The binder covers a largely nonpolar stretch of Rpo11, a subunit of DNA-directed RNA polymerase, here from the DPANN group of archaea and possibly just one domain of the protein. This surface runs from a few strands, across a short helix, and along a long helix edged with charged side chains. The 90-residue minibinder lays two helices and their connecting loop over it.

Target sequence: MEAVVIEESPKKLIVELRGESHTLMNVLKHKLWENEKVKIATYHINHPLIGIPQLIVETDGSLKPRKAISDAAEKIKKDVDKFRTSFEKA

Starting binder: SESKESKKEKKLRGLIEGARLVIIIAQIFIEAKRNGGVDEEEVKEVIELLKELKALFKAIIENIDGEDDKKVLKKLIEVLEELIEILEKN

The predicted pose of the binder on its target:
Amino acid sequence: MEAVVIEESPKKLIVELRGESHTLMNVLKHKLWENEKVKIATYHINHPLIGIPQLIVETDGSLKPRKAISDAAEKIKKDVDKFRTSFEKA
Amino acid sequence: SESKESKKEKKLRGLIEGARLVIIIAQIFIEAKRNGGVDEEEVKEVIELLKELKALFKAIIENIDGEDDKKVLKKLIEVLEELIEILEKN
């Protein structure tokens, strides 16, 4: 699994995510859409023979795309913590 | 109706997919760091997130029974450790 940044600006990020499937890309897309400041979160496969997905994130300008992505990661961490705390102490 | 073990396994599988998304996010930051385009504060935040996530999954392993799930989580923890080391080397 390897990421390659294709384009990055204050409002837009394009990243190749090598070795990733449509399933994982759809989950990432949906997680990013949860943030109302994300205007575009989508992916496409840029080469039919190679099949390397590109993630495209565009925000409203008040939030950097990398911050939107790190915020999504923080929410995921909170979900893991909630699962962990569901184990009662013995 | 579903068994208690089946519900727990479904929740855990969702968290594992979430962790894979966090791994992707860390790889985006590693790539951006190589190109000199990140704030030190942003990198520090990602490192702390990865460390917290690692600790959470270590705790979860101690409280689950499935050997296949444990094996997957051990792999995730190894990847998280590698990503932390890469990000800290600057």

Nothing here was measured in a binding experiment; all structures and outcomes come from a structure prediction model. Each candidate changes the binder and is compared with the parent, the best design up to that point.

The first candidate carries L49E. In the binder's second helix, Leu49 rests against Ala73, Glu74 and Lys77 of the target's long helix. The candidate comes out far behind in the prediction, with no reliable placement on the target. Glutamate probably brings a charge into a sheltered spot, close to the like charge of target Glu74.

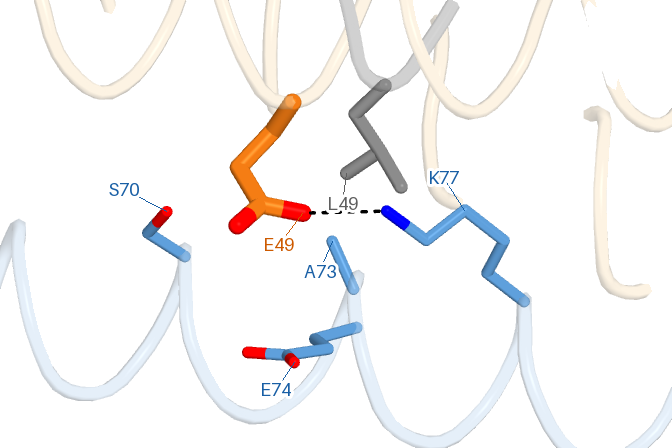
L49E beside target Ala73, Glu74 and Lys77, with the old side chain gray, the new one orange and target residues blue. In every panel, a dashed line is a polar contact in that particular model; a bond that most other predictions lack is treated as absent in the text.

Next come I23V and E42F together. Binder Ile23, in the first helix, touches target Met1, while Glu42, in the second, forms salt bridges to target Lys64 and Arg66. The modelled interface deteriorates sharply, and the binding mode becomes uncertain. Phenylalanine cannot replace those charge pairs, a plausible cause, although the two changes cannot be separated.

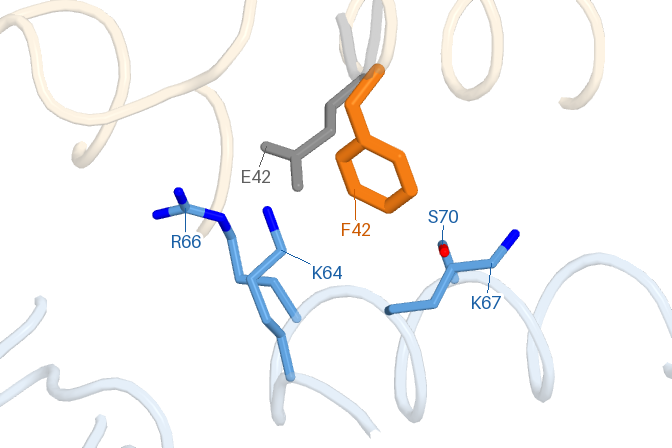
E42F, laid onto the parent's pose, near target Lys64, Arg66 and Lys67.

K8R and Q27H alter two distant sites on the first helix. Binder Lys8 lies against target Phe83 and Phe87, and Gln27 touches target Met1 and hydrogen-bonds to its backbone. The pair is predicted to strengthen binding and gives a new parent. Arg8 keeps both aromatic neighbours, His27 keeps the Met1 contact without the hydrogen bond, and binder Ile23 loses touch with Met1. Arginine's flat tip can suit aromatic rings, but the contacts do not explain the gain.

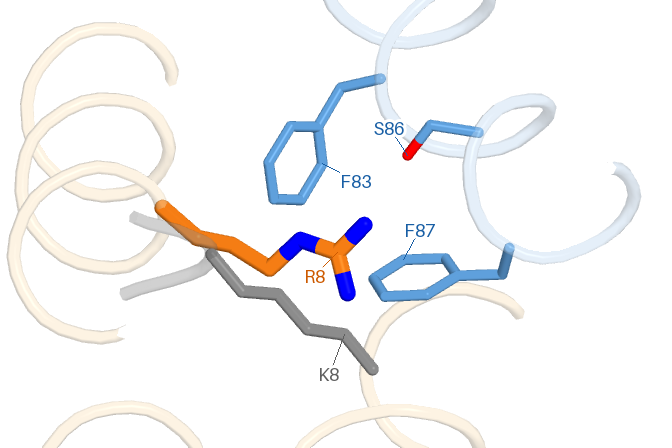
K8R beside target Phe83, Ser86 and Phe87.

Another first-helix pair is L12I with I28M. Binder Leu12 meets target Phe83, and Ile28 meets Val15 on a target strand. This candidate falls well behind in the prediction and finds no dependable pose. Both changes preserve nonpolar character, which suggests that side-chain shape matters at one site or both.

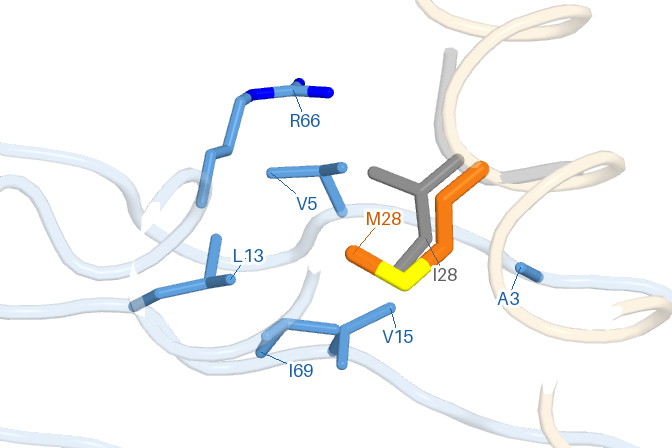
I28M among target Val5, Leu13, Val15 and Ile69.

N35R changes a residue near the end of the binder's first helix, where Asn35 has no lasting contact with the target. The modelled interface improves, and the change is carried forward. Arg35 reaches target Val5, so its longer side chain probably extends the area of contact over the strand.

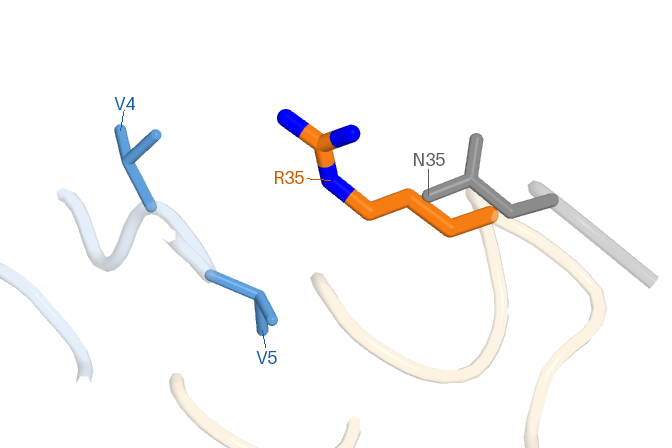
N35R near target Val4 and Val5.

The following candidate combines R35F with E45A. Binder Arg35 touches target Val5, and Glu45, in the second helix, pairs with target Lys67. Together they are predicted to weaken binding greatly. Neither replacement keeps a stable contact. Phenylalanine may lack arginine's flexible reach, and alanine cannot form a salt bridge, but each one's share of the loss is unknown.

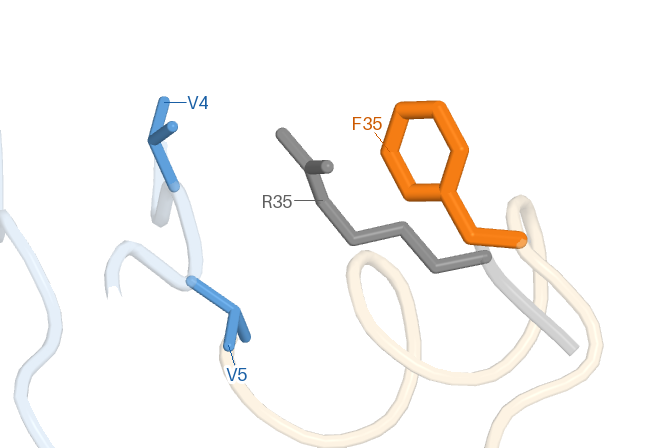
R35F near target Val4 and Val5.

L15I moves the branch point of a first-helix side chain. Binder Leu15 sits against target Asp79, Val80 and Phe83. The candidate comes out ahead in the prediction and becomes the parent. Ile15 touches the same residues; elsewhere, binder Glu17 gains contact with target Val27, while the Glu42 bridge to target Lys64 and the Leu53 contact with target Lys77 lapse. A subtly better fit is possible, though these contacts leave the reason open.

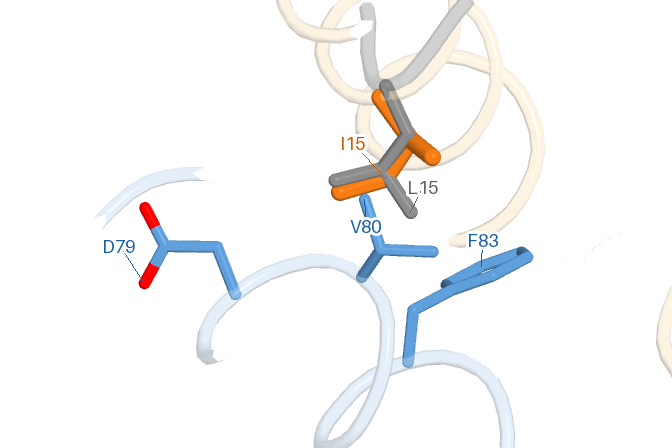
L15I against target Asp79, Val80 and Phe83.

I64A shortens a loop residue beyond the binder's second helix, where Ile64 only grazes target Phe87. The modelled interface deteriorates. Ala64 makes no persistent contact, and binder Arg8 and Leu12 both lose target Phe83. Even a marginal nonpolar contact may help seat this end of the binder.

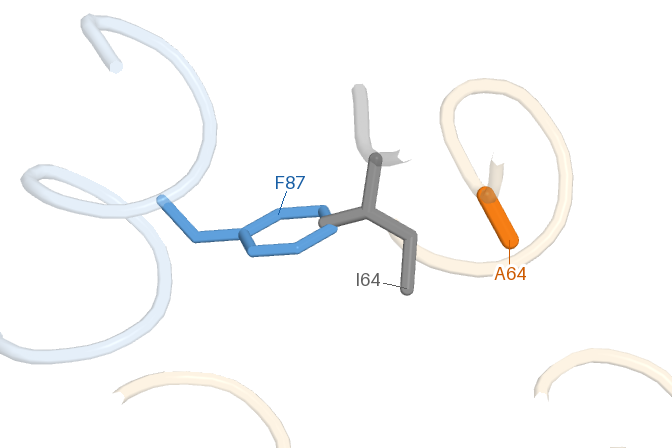
I64A near target Phe87.

L12R and E31D are tried together in the first helix. Binder Leu12 touches target Phe83, while Glu31 lies along target Ala3, Val4 and Val5 and hydrogen-bonds to the Val5 backbone. The prediction puts this candidate far behind. Arg12 has no consistent partner, and Asp31 retains the hydrogen bond but loses Ala3. Either a charge in place of leucine or the shorter reach of aspartate could be responsible.

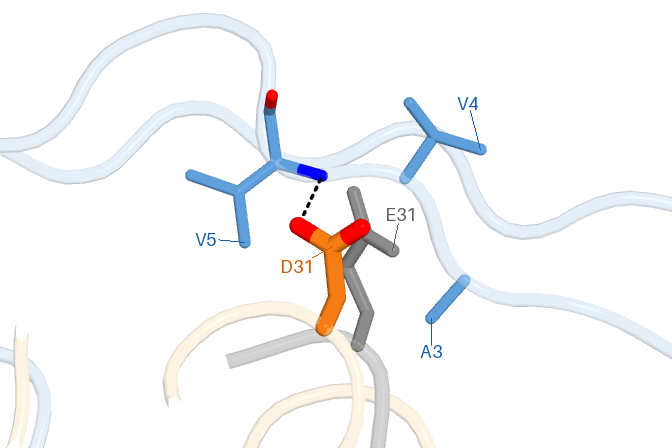
E31D along target Ala3, Val4 and Val5.

I24H and L56Y put a ring on each binder helix. Ile24 nestles among target Met1, Leu17, Glu20 and Leu24, and Leu56 spans target Lys77, Val80, Asp81 and Arg84. A large weakening of binding is predicted, with no trustworthy pose. Both sites are closely surrounded, so a rigid, more polar ring may fit poorly in either.

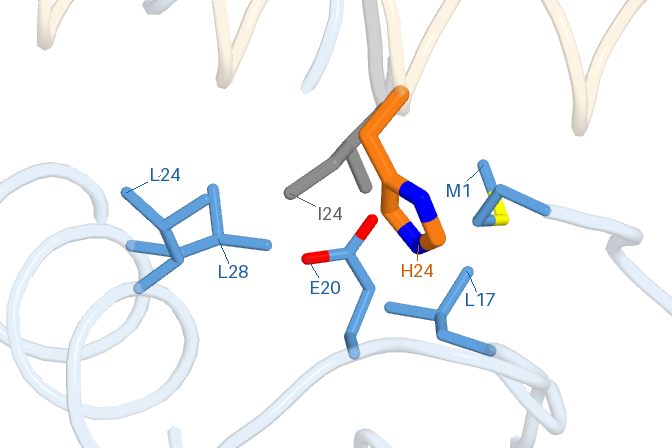
I24H, laid onto the parent's pose, among target Met1, Leu17, Glu20 and Leu24.

A32K and V38L enlarge two side chains around the turn between the binder's helices. Ala32, in the first helix, brushes target Arg66, and Val38, in the loop, rests on it. The modelled interface deteriorates severely, leaving the binder's position unresolved. Lysine may be repelled by the arginine, or the two larger side chains may crowd each other.

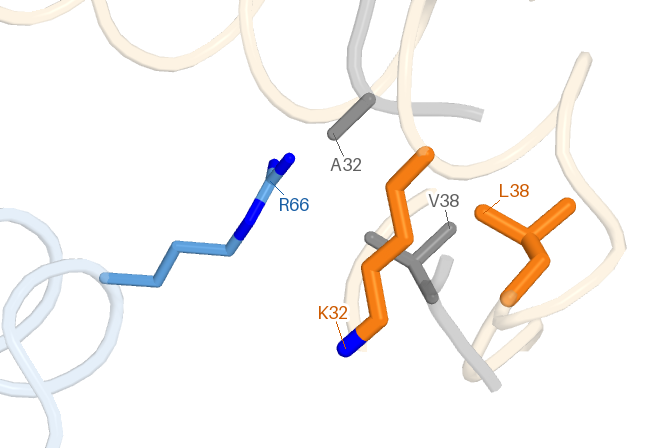
A32K and V38L around target Arg66.

I60A trims a second-helix residue, binder Ile60, which touches target Phe83, Arg84 and Phe87. The candidate comes out behind in the prediction. Ala60 makes only a glancing contact with Arg84, and binder Arg8 and Leu12 lose target Phe83. Alanine is probably too small to fill the space beside the two rings.

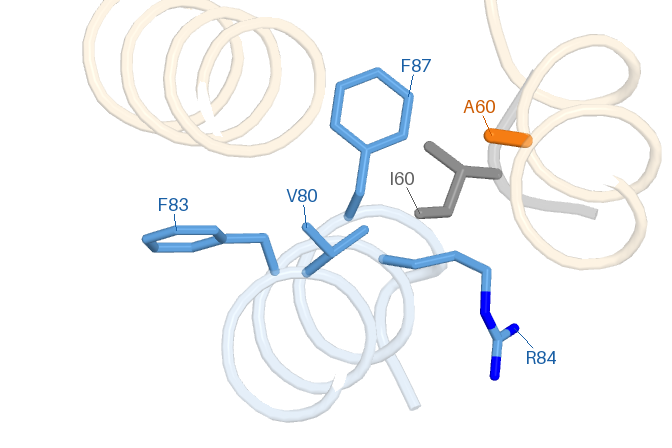
I60A near target Phe83, Arg84 and Phe87.

With I15Y, an aromatic ring replaces binder Ile15, which contacts target Asp79, Val80 and Phe83. This is predicted to weaken binding considerably. Tyr15 reaches the same three residues, but other contacts shift: binder Arg8 loses target Phe83, and distant Ile28 loses target Ile69. The ring may displace the helix at a site that accommodates the smaller leucine and isoleucine.

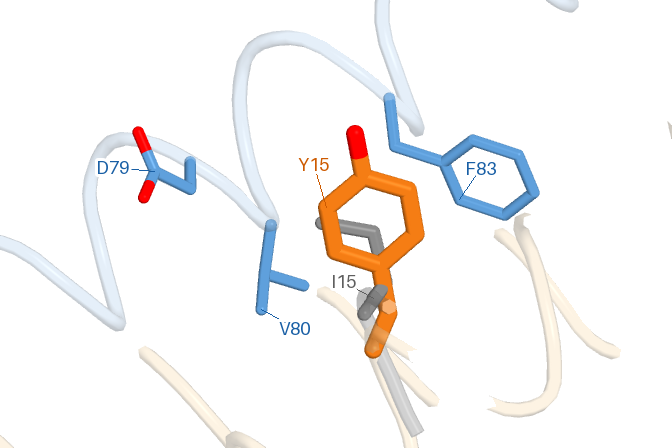
I15Y against target Asp79, Val80 and Phe83.

K11I, G18Y and I24M all fall on the first helix. Binder Lys11 touches target Phe83, Gly18 skims target Ile76, and Ile24 sits among target Met1, Leu17, Glu20 and Leu24. The candidate trails far behind in the prediction. Yet all three gain target neighbours: Ile11 adds Ser86 and Phe87, Met24 adds Leu28, and Tyr18 wedges among Lys31, Ile76, Val80 and Phe83 while hydrogen-bonding to Asp79. More contact need not mean better fit. Tyrosine may force the helices apart where glycine let them approach, though that change is never tested alone.

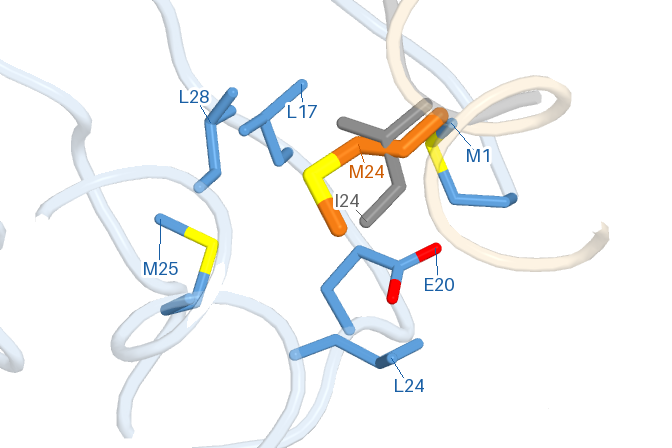
I24M among target Met1, Leu17, Glu20, Leu24 and Leu28.

E31S replaces binder Glu31, which lies along target Ala3, Val4 and Val5 and hydrogen-bonds to the backbone of the last. The modelled interface deteriorates markedly. Ser31 hydrogen-bonds to the backbone of both Ala3 and Val5 but gives up the packing along the strand. Together with the aspartate candidate, this suggests that glutamate's length matters beyond its hydrogen bond.

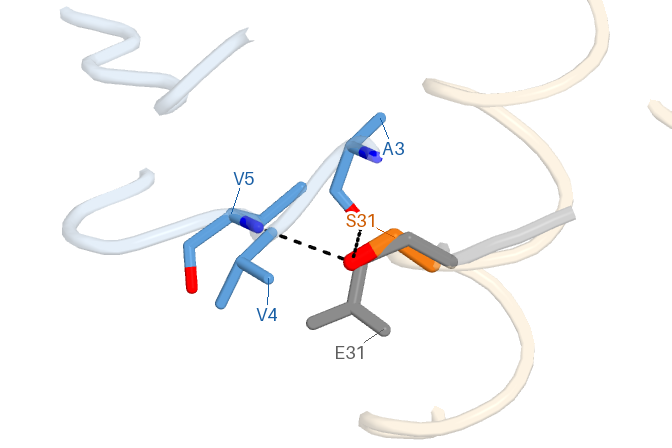
E31S along target Ala3, Val4 and Val5.

K11L, L49I and L56I all face the target's long helix. In the parent, binder Lys11 touches target Phe83, Leu49 touches target Ala73 and Glu74, and Leu56 covers target Lys77, Val80, Asp81 and Arg84. The trio is predicted to strengthen binding and is carried forward. Leu11 adds target Ser86 and Phe87, Ile49 picks up Lys77, and Ile56 releases it. Binder Arg8 leaves target Phe83 and hydrogen-bonds to the backbone of target Phe87 and Ala90. Better coverage of the helix end may help, but Ile11 made the same contacts in a losing candidate, and no single change can take the credit.

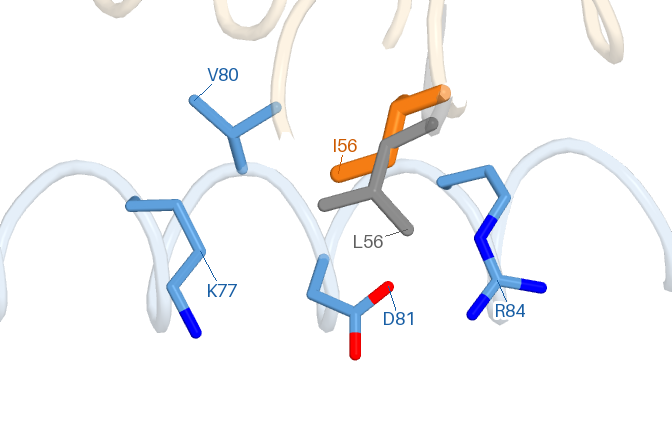
L56I beside target Lys77, Val80, Asp81 and Arg84.

V38A shrinks binder Val38, the loop residue resting on target Arg66. The prediction comes out about level, so the parent stays. Ala38 scarcely reaches Arg66, but binder Ala32 now lies against it, perhaps making up the difference.

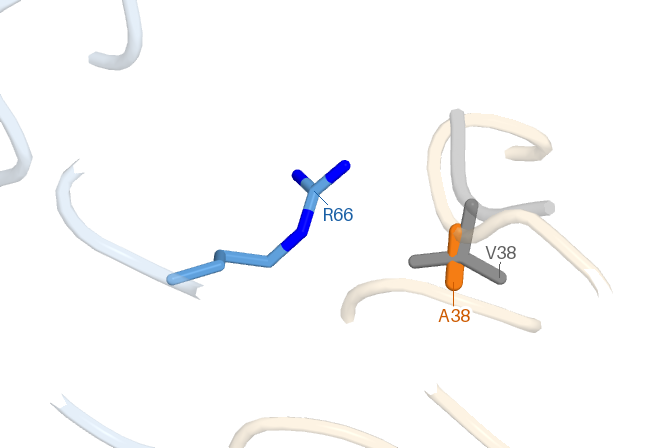
V38A beside target Arg66.

A32L is then paired with V38A, starting from the same parent, in which binder Ala32 brushes target Arg66 and Val38 rests on it. The modelled interface is essentially as good as before, and the parent is retained. Leu32 takes up the Arg66 contact that Ala38 largely surrenders. Position 32 can apparently hold a larger, uncharged side chain when its neighbour is small, though with no evident gain.

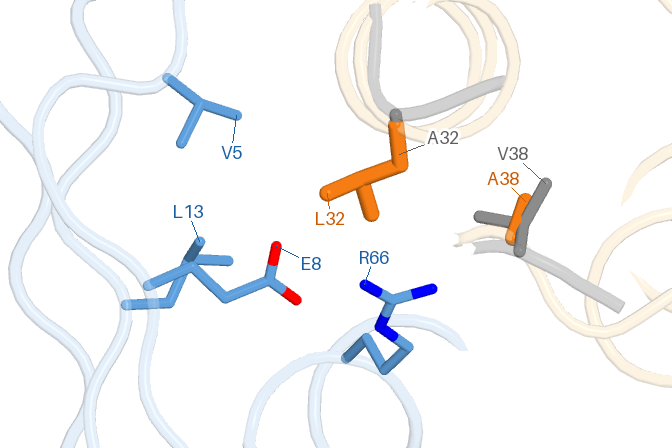
A32L and V38A near target Val5, Leu13 and Arg66.

The best design overall carries K8R, K11L, L15I, Q27H, N35R, L49I and L56I. It comes out far ahead of the start in the prediction, with a confidently modelled interface.

Final binder: SESKESKREKLLRGIIEGARLVIIIAHIFIEAKRRGGVDEEEVKEVIEILKELKAIFKAIIENIDGEDDKKVLKKLIEVLEELIEILEKN

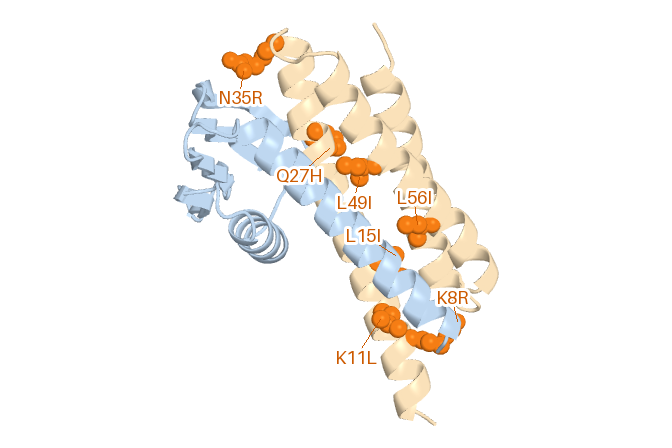
The final complex, with the target pale blue, the binder pale orange and the side chains that differ from the start as orange spheres.

Against this target, the predictions favor medium-sized aliphatic side chains along the long helix. Isoleucine at binder positions 15, 49, 56, 60 and 64, with Leu11, covers the stretch from target Ala73 to Phe87, while Arg8 hydrogen-bonds to the backbone at its end. Binder Leu21, Ile24, Ile25 and Ile28 continue this nonpolar surface onto the target's short helix and strands.

At the edges, the predictions favor reach and complementary charge: binder Glu31 and Arg35 along the strand bearing target Val5, and glutamates at 42, 45 and 52 facing target Lys64, Arg66, Lys67 and Lys77. Binder positions 32 and 38 allow some trading of size. The clearest things to avoid are a negative charge at 49, a bulky ring at 15, serine at 31 and alanine at 60 or 64. Rings at 18, 24, 42 or 56, and positive charge at 12 or 32, are also suspect, though each appeared only alongside other changes.